# Antibody Fv variants against a Haliea PqqD family peptide chaperone

The target is the HPr-rel-A system PqqD family peptide chaperone from Haliea.

Target sequence: MMHGWQLTSHDTLILEEVGDCVAVYSSATGETHLLDALPAEVLSCLSSGACLTHLELAVAVAEVADEPWENWQPQVCNVLERLASMQLVERFAR

Starting Fv, numbered sequentially along each chain: VH: QVQLVQSGAEVKKPGASVKVSCKAFGYTFTDFPMHWVRQAPGQGLEWVGWIDPEDGDTNYAQKFQGRVTMTRDTSISTAYMELSRLRSDDTAVYYCARGPFGGQKFLIWGQGTMVTVSS VL: DIQMTQSPSSVSASVGDRVTIACRASESIIIMLNWYQQRPGKAPQLLIYAVFKLHSGVPSRFSGSGSGTDFTLTINSLQPEDFATYYCQQYGSLPWTFGGGTKLEIK

Computed backbone of the complex, before any changes:
């Protein structure tokens, strides 16, 4: 079964560009994380309130790159697990 | 500014050929594929094919196989679409469109070239 | 080839109305769908790509939703400049295929 991903419920994220990275503050955890471009883009796609599968996120991320979306699937999966460990995203049954 | 400028309107008789040009400005011509799409008067849009300007590789819709030839001249950043053995149902506006290899963010359309095929 | 079915073919609406336009793909295209606006005598203009991503300069009253095979374009609070024809287009496979269009007319 393919699960969707969404921003952690009951959280407010504040994003600020810092050089080539993005700083993300989570009100739910009180923590600040410094993210590279790919994790930041994944969060941006989800910030519209969307629940997206890793497949859909790979397609969405590829829209800002010149590579086939298939090449992004492993990286997006890895990013989602890392963001989940930071409590910034959560799985959602679709 | 990124822009695609197409050649002017053409009037042709059935059986003739037409060659439409599309000149690219404001970006590296060989970095993006060029697609061709047509629209018959009062009708929807139909994909004709694409060319990779880097190596000249092409892909044509099956409906146009054997009648369409897409080429480019990288020295003047220009793509061409030639359609042969014209018939009246080839009457349409022909658009070039800069397509991305991966992302749609960079999609740009030319202004269109009207091709009229009448006896 | 992936067939795109678009509905309705036309809609009459007033300035300030909310309009929705539907597009269905014959097989899954994930989120590889564009929406275009076309004014008479002009080339199509990209409004939305990847179902929900607004193209540069597109007003926020335009939005898209859907995934897989069923997609919707929504225009909130119609403006006079929004009366045009709208097309969906899949880019999940070649050939690119387009919906039949929806003509949005002033009531």
């Amino acid at each position: 079964m393919m699960h969707g991903w969404q921003l952690t419920s009951h959280d407010t994220l504040i994003l600020e560009e810092v050089g080539d990275c993005v700083a993300v503050y989570s009100s739910a955890t009180g923590e600040t994380h410094l993210l590279d471009a790919l994790p930041a883009e994944v969060l941006s796609c989800l910030s519209s309130g969307a629940c997206l599968t890793h497949l859909e996120l790979a397609v969405a991320v590829a829209e800002v790159a010149d590579e086939p979306w298939e090449n992004w699937q492993p990286q997006v999966c890895n990013v989602l697990e890392r963001l989940a460990s930071m409590q910034l995203v959560e799985r959602f049954a679709r | 500014q990124v822009q695609l400028v197409q050649s002017g309107a053409e009037v042709k008789k059935p059986g003739a050929s037409v060659k439409v040009s599309c000149k690219a400005f404001g970006y590296t011509f060989t970095d993006f594929p060029m697609h061709w799409v047509r629209q018959a008067p009062g009708q929807g849009l139909e994909w004709v094919g694409w060319i990779d300007p880097e190596d000249g590789d092409t892909n044509y819709a099956q409906k146009f196989q054997g009648r369409v030839t897409m080429t480019r001249d990288t020295s003047i950043s220009t793509a061409y679409m030639e359609l042969s053995r014209l018939r009246s149902d080839d009457t349409a506006v022909y658009y070039c469109a800069r397509g991305p290899f991966g992302g749609q963010k960079f999609l740009i359309w030319g202004q269109g070239t009207m091709v009229t095929v009448s006896s | 080839d992936i067939q795109m079915t678009q509905s309705p073919s036309s809609v009459s609406a007033s300035v300030g109305d909310r309009v929705t336009i539907a597009c269905r793909a014959s097989e899954s295209i994930i989120i590889m769908l564009n929406w275009y606006q076309q004014r008479p005598g002009k080339a199509p203009q990209l409004l939305i790509y990847a179902v929900f991503k607004l193209h540069s300069g597109v007003p926020s009253r335009f939005s898209g939703s859907g995934s897989g095979t069923d997609f919707t374009l929504t225009i909130n609070s119609l403006q006079p400049e929004d009366f045009a024809t709208y097309y969906c287009q899949q880019y999940g496979s070649l050939p690119w295929t387009f919906g039949g269009g929806t003509k949005l007319e002033i009531k």

All structures and effects on binding described here are computed rather than measured.

## 1. VH P100N and G102N

With P100N and G102N in CDR-H3, the Fv is predicted to bind far more tightly than the starting design, which cannot be reliably placed on the target. VH N100 hydrogen-bonds to target D66 and rests against it. VH N102 forms backbone-mediated hydrogen bonds with the same aspartate and touches target E67. Polar amides plausibly suit this acidic loop, although the effects of the two mutations cannot be separated. Both are carried forward in the running best.

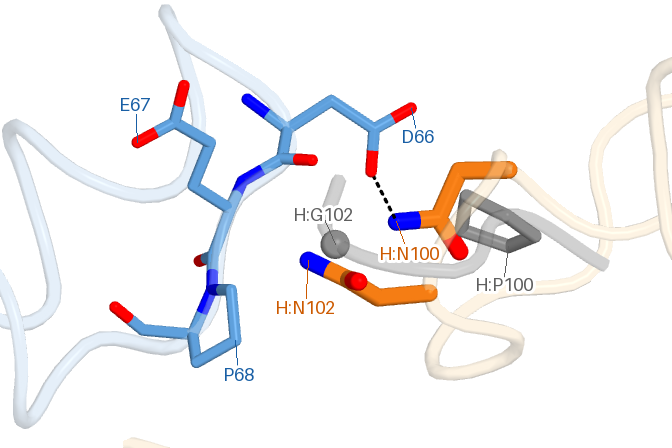
VH P100N and G102N near target D66, E67 and P68, with the old binder overlaid on the new pose, old side chains gray, new ones orange and target residues blue. Each close-up shows one of several predicted models, with close polar atoms joined by dashes; the discussion ignores those that don't recur across predictions.

## 2. VL F52D

Predicted affinity is much lower after F52D in CDR-L2. In the running best, VL F52 lies against target C45 and L52, whereas the variant has no well-defined binding mode. A short, charged aspartate is probably a poor partner for this nonpolar patch, and F52 is retained.

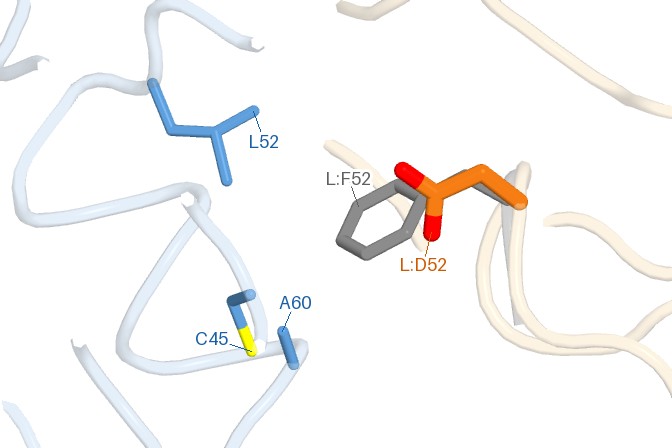
VL F52D overlaid on the earlier pose, with target C45, L52 and A60.

## 3. VL I30K and F52M

Combining I30K in CDR-L1 with F52M gives a candidate expected to be a much weaker binder. The original VL I30 contacts target E56 and W69, and VL F52 contacts target C45 and L52. The mutated Fv cannot be positioned reliably. Either mutation could be responsible, and neither is kept.

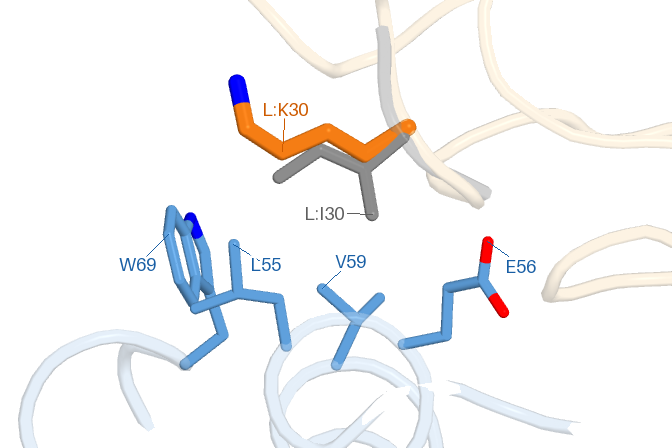
VL I30K overlaid on the earlier pose, with target L55, E56, V59 and W69.

## 4. VL I31M

The CDR-L1 mutant I31M is predicted to bind more weakly than the running best. VL I31 sits against the target helix at E56, V59 and A60. Methionine trades A60 for target L52, while VL I30 gains a contact with target L55. The compact, branched isoleucine may fit this helical surface better than a long, flexible chain, and it stays.

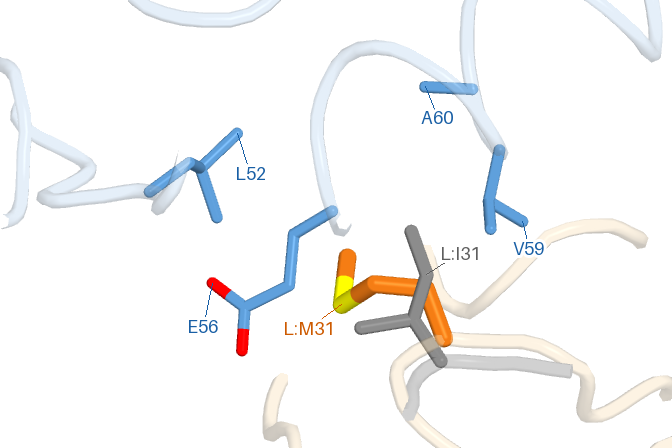
VL I31M with target L52, E56, V59 and A60.

## 5. VH N102R

N102R leaves predicted affinity about the same. Arginine keeps the hydrogen bond from its own backbone to target D66 and extends its contact from target E67 to D66 and P68. However, asparagine's bond to the D66 backbone disappears, and VH N100 no longer rests against D66. These changes may cancel, with no evident net benefit from the positive charge. Candidate 1 remains the running best.

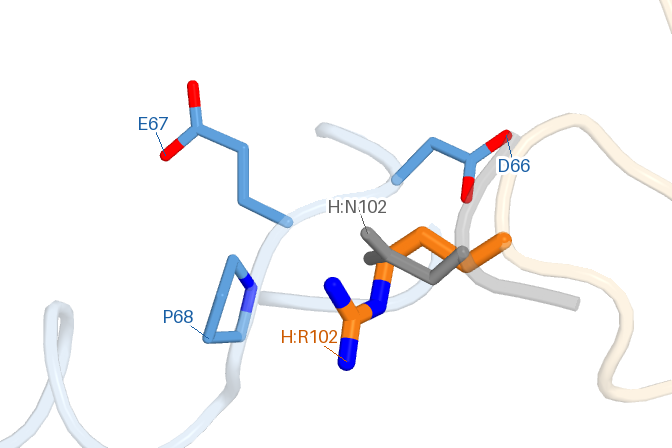
VH N102R with target D66, E67 and P68.

## 6. VH N102L

The N102L candidate is expected to be a stronger binder and becomes the running best. Like arginine, leucine gives up the bond to the target D66 backbone, keeps its own backbone bond to D66, and lies along D66, E67 and P68. Here VH N100 loses no contact, and VL K53 comes to touch target E63. Leucine's smaller size may let it cover the loop without disturbing its neighbors as arginine appears to.

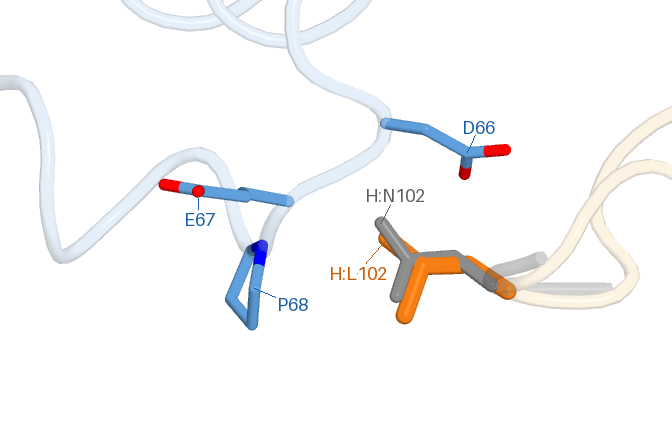
VH N102L with target D66, E67 and P68.

## 7. VH N100Y and VL I31M

When VH N100Y is paired with VL I31M, predicted affinity is far lower, and both are discarded. They replace the asparagine bonded to target D66 and the isoleucine against target E56, V59 and A60, leaving the binding geometry uncertain. Since I31M was already unfavorable in candidate 4, the tyrosine's share of the loss is unknown.

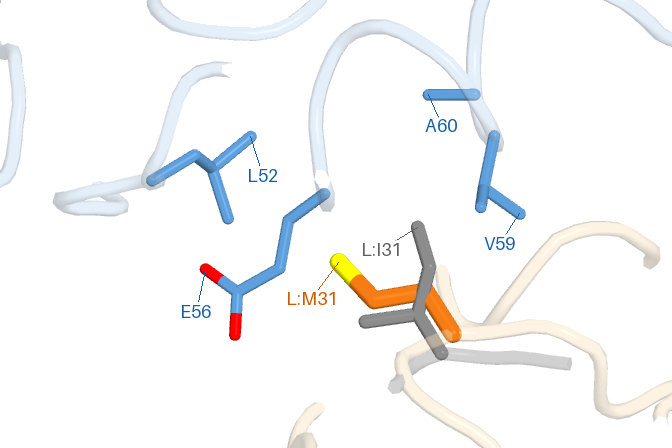
VL I31M with target L52, E56, V59 and A60.

## 8. VH N100P and F101L

An Fv carrying N100P and F101L is predicted to bind much more weakly. In the running best, VH N100 and the backbone of VH F101 both hydrogen-bond to target D66, but no dependable arrangement emerges for the variant. Proline cannot donate a hydrogen bond and restricts loop shape, making it a plausible cause, though its effect is not isolated. Neither mutation is adopted.

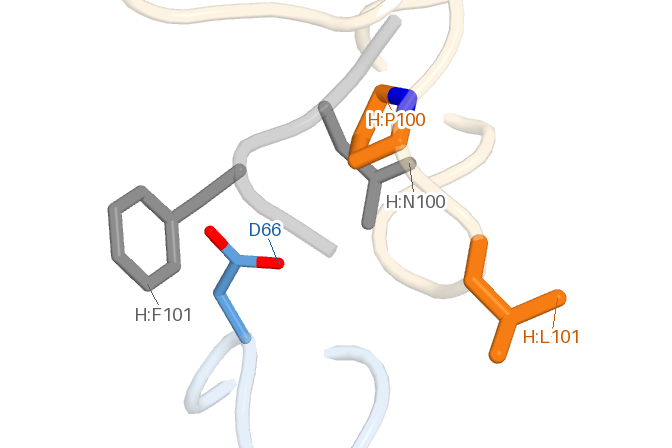
VH N100P and F101L with target D66.

## 9. VL K53D

The charge reversal K53D in CDR-L2 is expected to make a far weaker binder. VL K53 forms a salt bridge with target E41 and touches target A60 and E63, while the variant's contacts cannot be assigned. An aspartate here would likely be repelled by both glutamates. The lysine is kept.

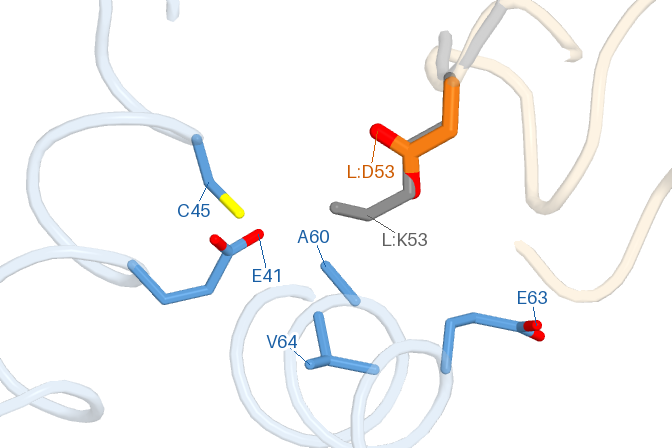
VL K53D overlaid on the earlier pose, with target E41, C45, A60, E63 and V64.

## 10. VL I30F

With I30F, predicted affinity is much lower than that of the running best. VL I30 nestles against target E56, V59 and W69, and the phenylalanine variant lacks a reliable placement. Both residues are hydrophobic, so the ring's size or shape is the likelier problem. Isoleucine remains.

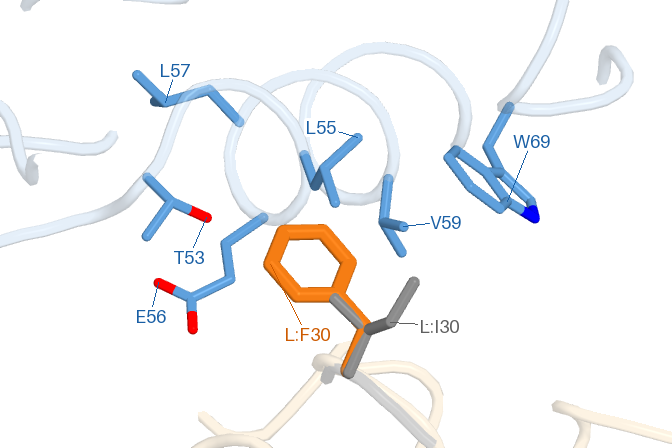
VL I30F overlaid on the earlier pose, with target residues including E56, V59 and W69.

## 11. VH K105P

The CDR-H3 mutant K105P is predicted to bind far more weakly and is set aside. It removes the lysine that forms a salt bridge with target E63, and the Fv's position becomes uncertain. Both the lost charge pair and proline's constraint on the backbone could contribute.

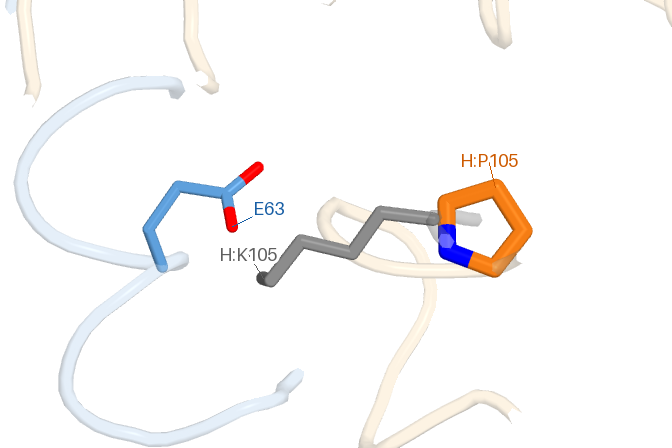
VH K105P overlaid on the earlier pose, with target E63.

## 12. VL I31M

Introduced alone into candidate 6, I31M gives a much lower predicted affinity and is again rejected. Methionine still touches target E56 and V59 but loses A60, this time without reaching target L52. That modest change does not fully explain so large a drop. The result does show that I31M could account for the outcome of candidate 7 without any effect of VH N100Y.

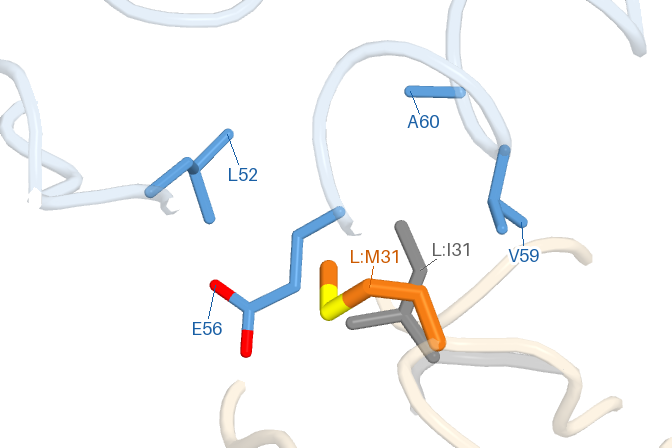
VL I31M with target L52, E56, V59 and A60.

## 13. VH F101M

After F101M, the Fv is expected to bind about as well as the running best, which stays unchanged. Both residues hydrogen-bond to target D66 through the backbone, which may explain why the aromatic ring is dispensable. This tolerance points toward proline as the problem in candidate 8, although leucine at VH 101 is untested on its own.

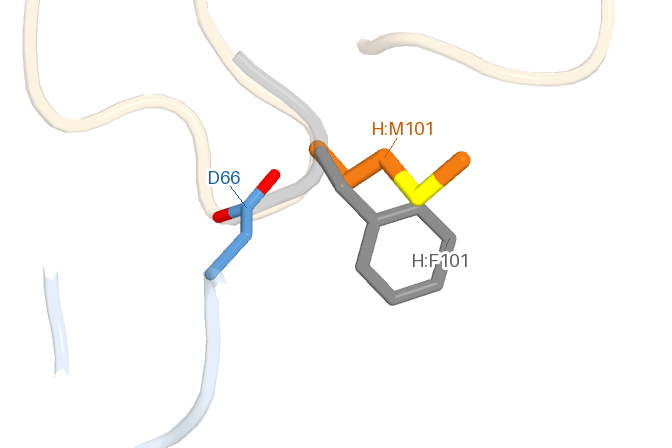
VH F101M with target D66.

## 14. VL F52M

F52M by itself yields a candidate predicted to bind much more weakly, and it is not retained. VL F52 covers target C45, L52 and A60 in the running best, whereas the methionine variant has no clear binding mode. With aspartate also disfavored, the patch seems to need a broad, rigid ring as well as hydrophobicity. F52M could likewise explain candidate 3, leaving the effect of VL I30K unresolved.

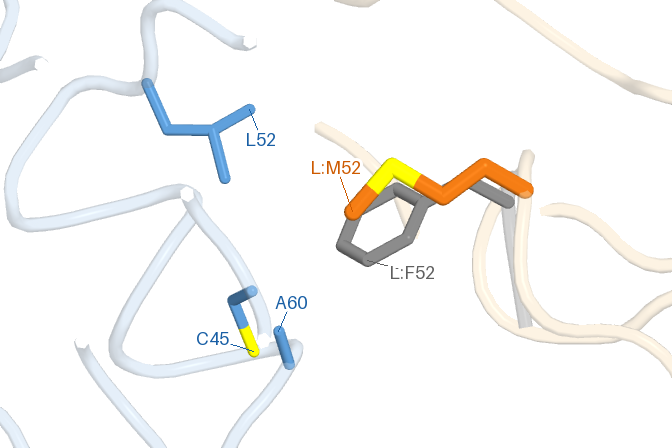
VL F52M overlaid on the earlier pose, with target C45, L52 and A60.

## 15. VL Y49K

Predicted affinity is higher with Y49K, a framework mutation beside CDR-L2, and this candidate becomes the running best. Lysine touches target E63 as tyrosine did, while VL Y91 loses its hydrogen bond to that glutamate. These contacts do not explain the gain. Added positive charge near an acidic surface may help, although no salt bridge is seen for VL K49.

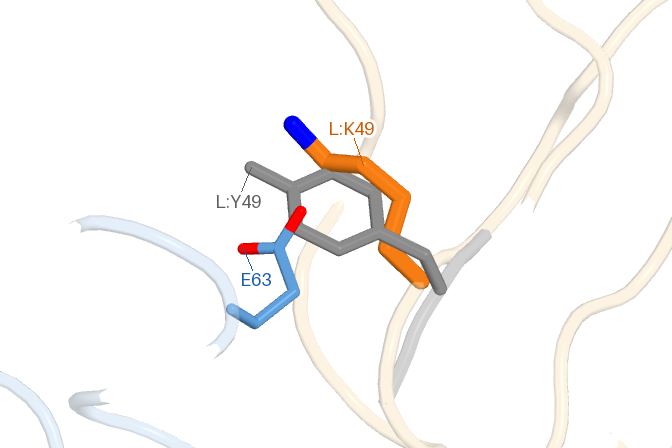
VL Y49K with target E63.

## Final design and interface preferences

Candidate 15 is the best overall. It differs from the start by VH P100N, VH G102L and VL Y49K, has a confidently modelled interface, and is expected to be a far stronger binder.

Final Fv: VH: QVQLVQSGAEVKKPGASVKVSCKAFGYTFTDFPMHWVRQAPGQGLEWVGWIDPEDGDTNYAQKFQGRVTMTRDTSISTAYMELSRLRSDDTAVYYCARGNFLGQKFLIWGQGTMVTVSS VL: DIQMTQSPSSVSASVGDRVTIACRASESIIIMLNWYQQRPGKAPQLLIKAVFKLHSGVPSRFSGSGSGTDFTLTINSLQPEDFATYYCQQYGSLPWTFGGGTKLEIK

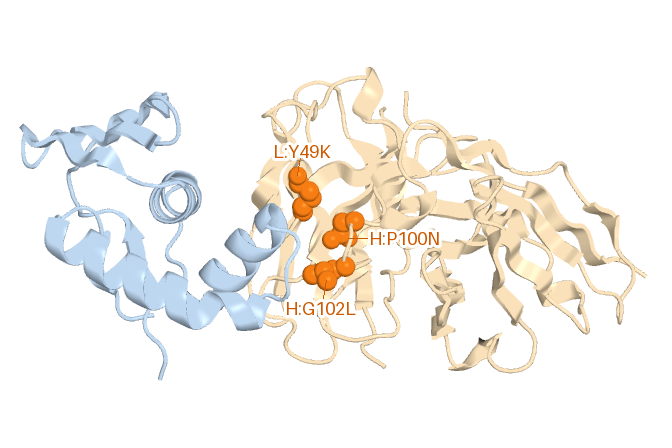
The final complex, with the target pale blue, the binder pale orange and the side chains that differ from the start as orange spheres.

The predictions favor a CDR-H3 that hydrogen-bonds to target D66 through VH N100 and the backbones of VH 101 and 102. Phenylalanine and methionine serve about equally at VH 101, while leucine is preferred over asparagine or arginine at VH 102. Lysines are favored beside the target's helical glutamates: VL K53 pairs with E41, VH K105 pairs with E63, and VL K49 lies against E63.

Elsewhere, shape appears decisive. The preferred residues are isoleucines at VL 30 and 31, against the target helix around E56 and V59, and phenylalanine at VL 52, over target C45 and L52. VL M32, A50 and S67 also contact the target, but alternatives there are untested.

The predictions argue against phenylalanine at VL 30, methionine at VL 31 or 52, aspartate at VL 52 or 53, and proline at VH 105. Proline at VH 100 is also suspect, though only on the evidence of combined mutations.